# Designing a minibinder against CsoR

The target is the repressor CsoR of the copZA operon, from an Actinomycetes bacterium.

Target sequence: MNIPETDRDDIIRRLRRVEGQIRGVQQMIEDERECNDILTQFAAANRALSRAGFKFLSATMDQCRLHPDEADESGYTYETLEKMFLRLG

Starting binder: DDDDDDDDDDDADDDDDDDLLKKEIKQRRSFIKEISRRLELYRAEYSDAKKKGDSEEVLERARNYIKLAENFLRYYEKELKELEEELQ

The predicted pose of the binder on its target:
Amino acid sequence: MNIPETDRDDIIRRLRRVEGQIRGVQQMIEDERECNDILTQFAAANRALSRAGFKFLSATMDQCRLHPDEADESGYTYETLEKMFLRLG
Amino acid sequence: DDDDDDDDDDDADDDDDDDLLKKEIKQRRSFIKEISRRLELYRAEYSDAKKKGDSEEVLERARNYIKLAENFLRYYEKELKELEEELQ
């Protein structure tokens, strides 16, 4: 099941931001930065990842609902979407 | 505080404990708003399908997506409530 290109591009952009934030955390730990600064950057990365995951699930749910024949051929059902939600939650 | 939009303010300068918790709360409210819009849409489309006399299979599929969106909403509403209790 393919999500719209604009959603896909946005999700990938957000994930690239998360990669940078994780590299930032690694650098802060190596630099022995203060614990609060490191934890704040961890929290920002986690929020960014959560937003990306939410956008992916939402876009997938919309596509499966709007295109039931394509979803059935791909094996994506509401049950599959529910399992994906539980795995990300 | 500019949280009527759904945009990217995940890396603000005010990052002490209360500010971090407020950012988590703002994010959950955004998710709830987006899910709520979808739930309204799904319910309207179910009602229209029922009026058109669509098959029970089509109606059951529509009900299942309504239930899925309701589950998302309940999950994030629970998280929001827990975060708001921590802020107090």

All structures and binding effects described here are computed predictions, not measurements.

## F31→W

F31→W appears to impair binding. In the binder's first helix, F31 lies against the target's R51 and F54. Tryptophan keeps F54 but trades R51 for S50, and the binder's E24 loses its salt bridge to target R47. Packing by binder Q27 and Y42 also suffers, suggesting that the larger ring displaces the helix. The starting design remains the incumbent.

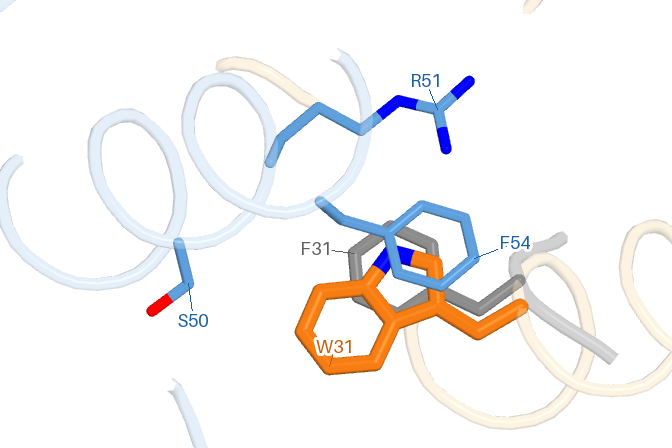
F31→W beside target S50, R51 and F54, with the old side chain gray, the new one orange and target residues blue. In every panel, a dashed line is a polar contact in that particular model; the discussion ignores those that don't recur across predictions.

## D6→E, D13→T, E45→D and Y65→F

The modelled interaction gains strength, and this variant becomes the incumbent. Positions 6 and 13, in the binder's acidic N-terminal loop, make no lasting contact before or after. On the first helix, D45 keeps the salt bridge to target R65 but gives up glutamate's packing. On the second, F65 retains target C64 and exchanges R65 and Y78 for L81. Removing the hydroxyl may suit that greasy neighborhood, but no mutation can be credited alone.

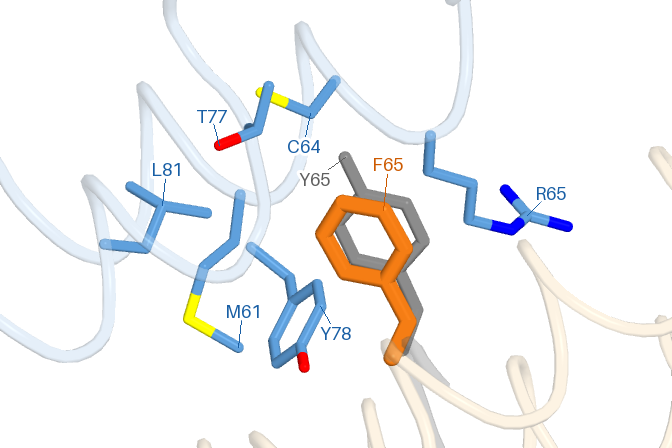
Y65→F among target M61, C64, R65, T77, Y78 and L81.

## E6→T, L20→T, K23→M and R61→Q

The predicted result is a loss of binding. Binder position 6 stays unengaged, while on the first helix position 20 remains marginal and M23 rests on target R47 as lysine did. The clearest change is on the second helix, where Q61 still meets target P68 but loses arginine's salt bridge to D72. That is a plausible cost, though it is not isolated here.

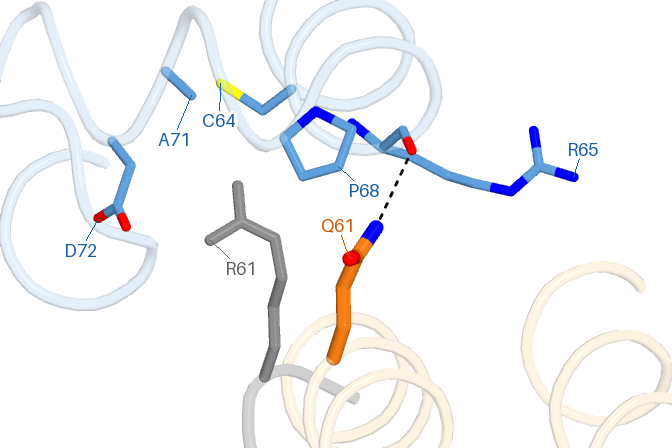
R61→Q near target C64, R65, P68, A71 and D72.

## D4→S, E24→K, E34→Y and R61→L

Introducing these mutations sharply decreases predicted affinity. No reliable complex emerges, so only the old contacts can guide us. Binder D4 had no stable partner, E34 lay on target F54, and E24 and R61 paired with target R47 and D72. Reversing one paired charge and removing the other could well undermine docking.

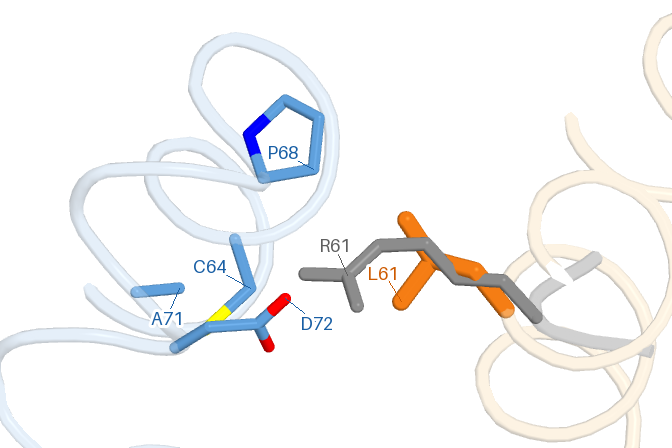
R61→L near target C64, P68, A71 and D72, with the variant laid onto the earlier design's pose.

## R61→I

Against the incumbent, this variant is probably a much weaker binder. Isoleucine keeps neither the packing on target P68 nor the salt bridge to D72, and a regained hydrogen bond from binder Y42 to target D62 does not compensate. This single mutation shows that the position matters, presumably because arginine offers both reach and positive charge.

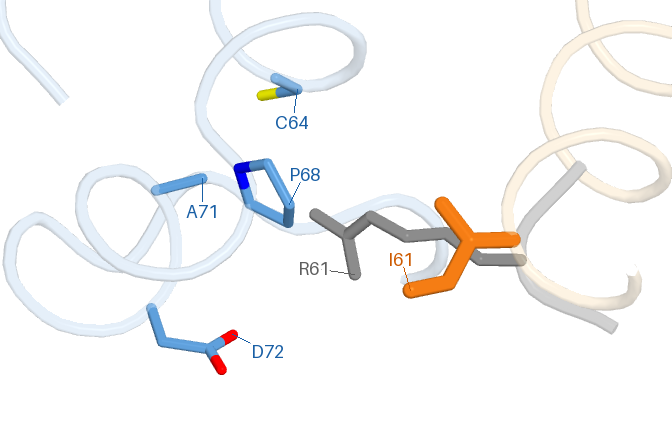
R61→I beside target C64, P68, A71 and D72.

## I35→V, D45→Y, N64→L and F72→L

These mutations are expected to lower affinity greatly, and the binding mode becomes uncertain. In the incumbent, I35 rests on target F54, D45 pairs with R65, N64 meets Y78, and F72 covers L57, M61 and F85. Shrinking two hydrophobic side chains while removing an acid may loosen both helices, but the contributions cannot be separated.

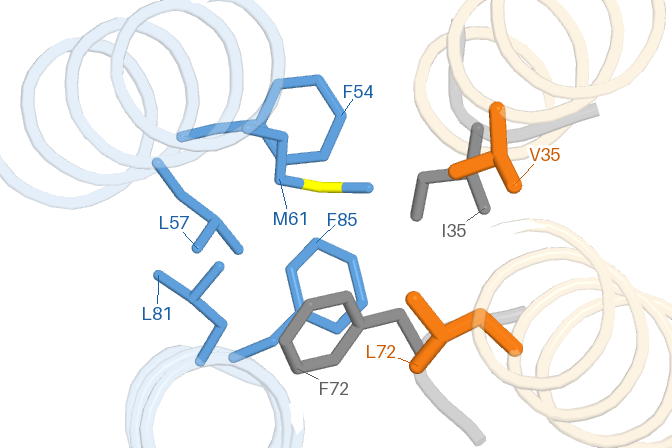
F72→L and I35→V with target F54, L57, M61, L81 and F85.

## Y75→V

Y75→V appears to weaken binding. From the binder's second helix, tyrosine packs against target F85 and the terminal G89, and hydrogen-bonds to the G89 backbone. Valine retains only F85. It seems too short to reach the end of the target chain, and it has no hydroxyl to offer.

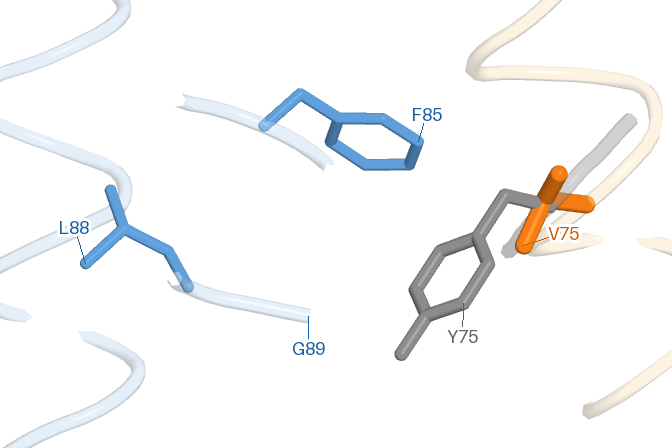
Y75→V next to target F85, L88 and G89.

## D9→Q, Q27→Y, F65→R and F72→V

The computed interaction loses much of its strength, with no dependable pose. Binder D9 was unengaged, but Q27 hydrogen-bonded to the backbone of target R47, F65 packed on C64 and L81, and F72 on L57, M61 and F85. Putting a charge on this hydrophobic face while shrinking position 72 is a likely problem, though Q27→Y may contribute.

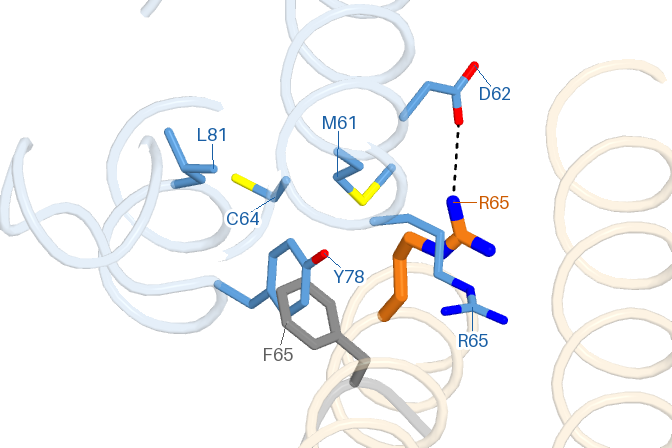
F65→R among target M61, D62, C64, R65, Y78 and L81.

## L41→Q

The prediction for L41→Q is poorer engagement. Leucine, on the binder's first helix, leans on target R65, whereas glutamine only grazes it. Arginine has a nonpolar stem, which leucine probably covers better. A new salt bridge between binder D7 and target R14 does not rescue the variant.

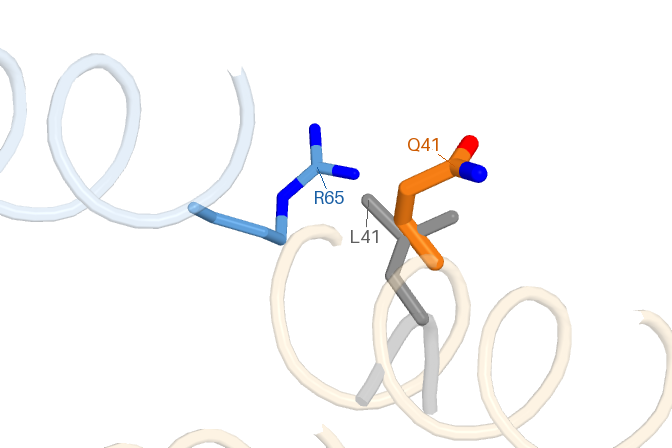
L41→Q beside target R65.

## F72→M

Introducing F72→M increases predicted affinity, and the incumbent now carries it. Methionine keeps the second helix's packing on target M61 and F85 but lets go of L57. Its flexible chain may fit more comfortably than a rigid ring. The salt bridge from binder D7 to target R14 appears here too, but it also accompanied the weaker L41→Q, so the contacts do not fully explain the gain.

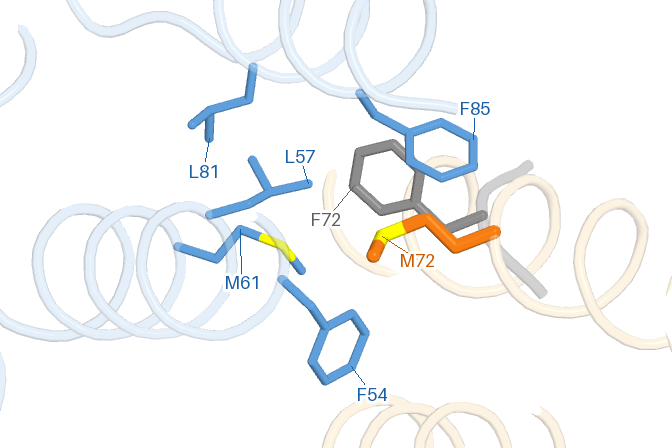
F72→M among target F54, L57, M61, L81 and F85.

## D14→G

This variant probably binds about as well as the incumbent and is not carried forward. Neither aspartate nor glycine at this position in the binder's loop holds a contact with the target, so little is at stake.

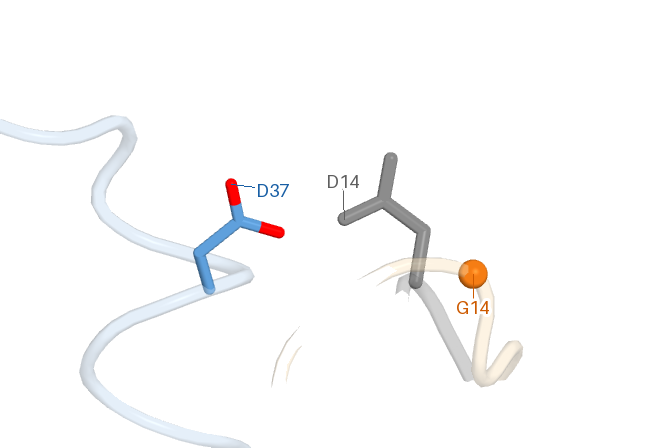
D14→G with target D37.

## T13→S, E24→K, E34→L and L68→F

This combination is expected to lower affinity substantially. Binder position 13 brushes target T40 either way. On the second helix, F68 adds target L57 and F85 to leucine's contacts with M61, Y78, L81 and E82. On the first, however, K24 loses the salt bridge to R47, and L34 keeps F54 but loses the bridge to R51. The extra packing may not repay the lost charge pairing, or the ring may itself crowd the interface.

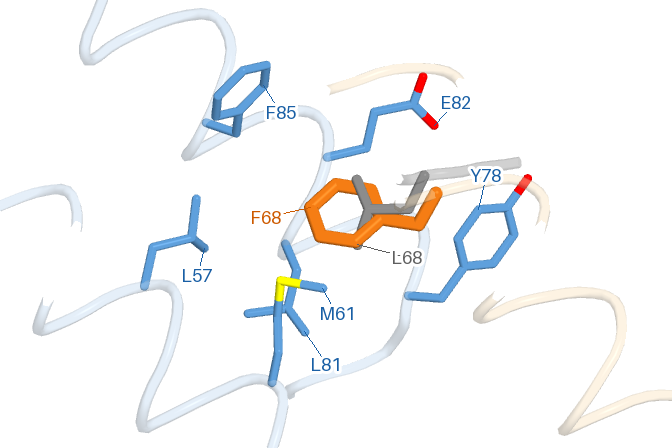
L68→F among target L57, M61, Y78, L81, E82 and F85.

## K23→W, Q27→W, R61→M and F65→I

These mutations appear to impair binding severely, leaving no trustworthy pose. Bulky tryptophans replace two binder residues that lay against target R47, and isoleucine replaces the ring on C64, R65 and L81. Methionine cannot reproduce binder R61's salt bridge to D72 or its side-chain hydrogen bonding to the C64 backbone. The result agrees with R61→I, although any of these mutations could contribute.

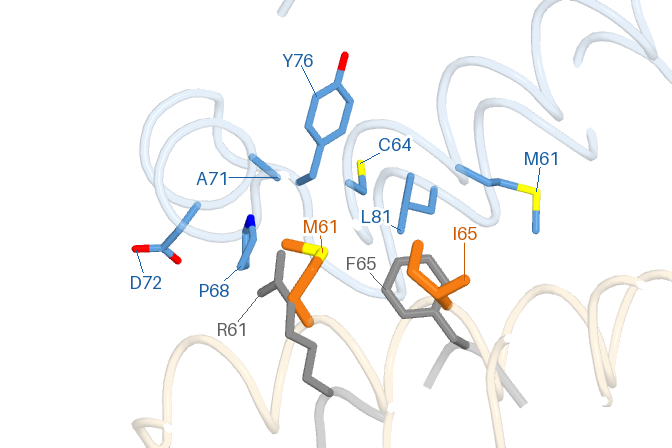
R61→M and F65→I with target M61, C64, P68, A71, D72, Y76 and L81.

## D5→E, D15→Y, L20→S and D45→E

The modelled interaction is weaker than the incumbent's. In the binder's loop, position 5 switches its salt bridge from target R14 to R51, and Y15 settles on N36, L39 and T40, where aspartate only skimmed T40. On the first helix, S20 gives up leucine's packing on T40, E45 still pairs with R65, and binder Y42 loses target M61. The new loop contacts may not offset the poorer helix packing.

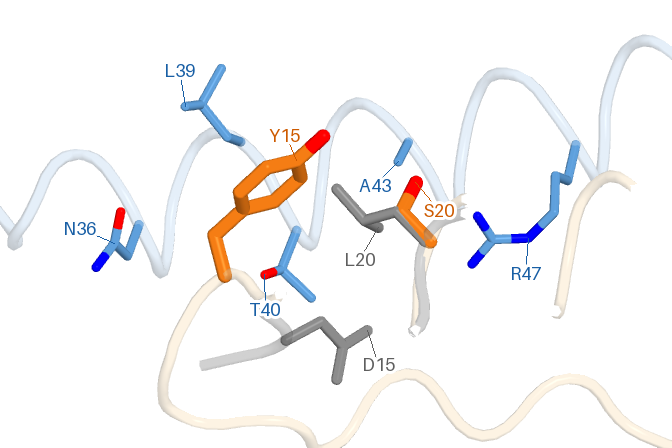
D15→Y and L20→S near target N36, L39, T40, A43 and R47, with the old binder laid onto the new pose.

## D11→E

D11→E makes no appreciable difference to predicted binding, so the incumbent stays. Aspartate in the binder's loop has no regular partner, and the longer glutamate just brushes target A44 and R47. The charge is conserved and no salt bridge forms.

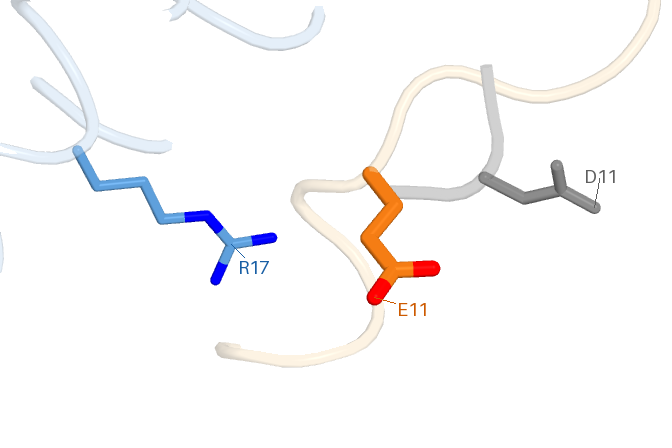
D11→E with target R17.

## D8→K, E24→Y, E34→A and R38→K

Introducing these mutations decreases predicted affinity. Binder position 8 remains unengaged. On the first helix, Y24 packs on target R47 and hydrogen-bonds to N46, A34 still touches F54, and K38 keeps the salt bridge to D62 while adding hydrogen bonds and packing at S58. Yet the bridges to R47 and R51 are gone, again suggesting that these arginines favor acidic partners.

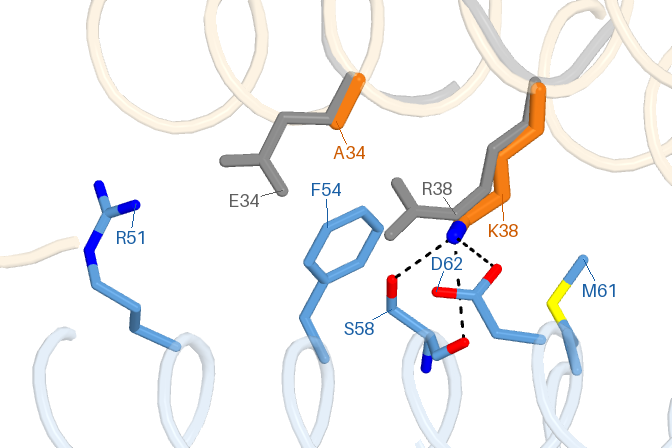
R38→K and E34→A with target R51, F54, S58, M61 and D62.

## The final design

The best design is the F72→M variant, which also carries D6→E, D13→T, E45→D and Y65→F. It is predicted to bind far better than the start, with a confidently modelled interface.

Final binder: DDDDDEDDDDDATDDDDDDLLKKEIKQRRSFIKEISRRLELYRADYSDAKKKGDSEEVLERARNFIKLAENMLRYYEKELKELEEELQ

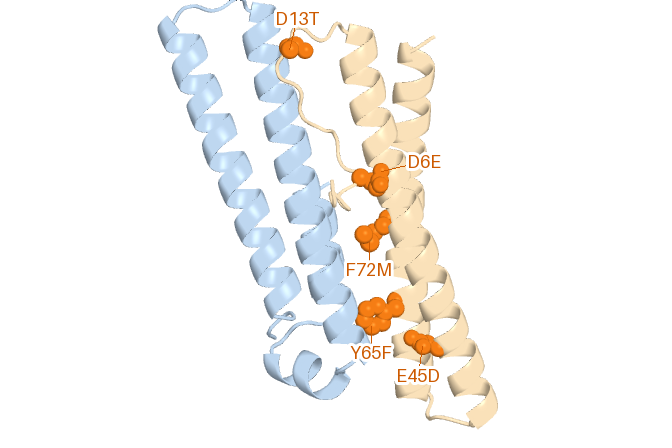
The whole final complex, with the target pale blue, the binder pale orange and side chains that differ from the start as orange spheres.

## What this target wants

The predictions favor two helices covering the hydrophobic surface around target F54, M61, L81 and F85. The binder supplies F31, I35 and Y42 from the first, and F65, L68, M72 and Y76 from the second. Fit seems to matter more than bulk, since phenylalanine beats tryptophan at 31 and methionine beats phenylalanine at 72. Tyrosine at 75 reaches the target's terminal backbone, and leucine is preferred to glutamine at 41.

Around that surface, the predictions favor complementary charges. Binder R61, facing target D72, has the most direct support. Binder R38 pairs with target D62, while E24, E34 and D45 meet target R47, R51 and R65. The case for those acids rests on combined mutations.

The models argue against removing or reversing these charges, shortening Y75, or enlarging F31. The acidic loop tolerates small changes at 11 and 14, but neither brings a predicted gain.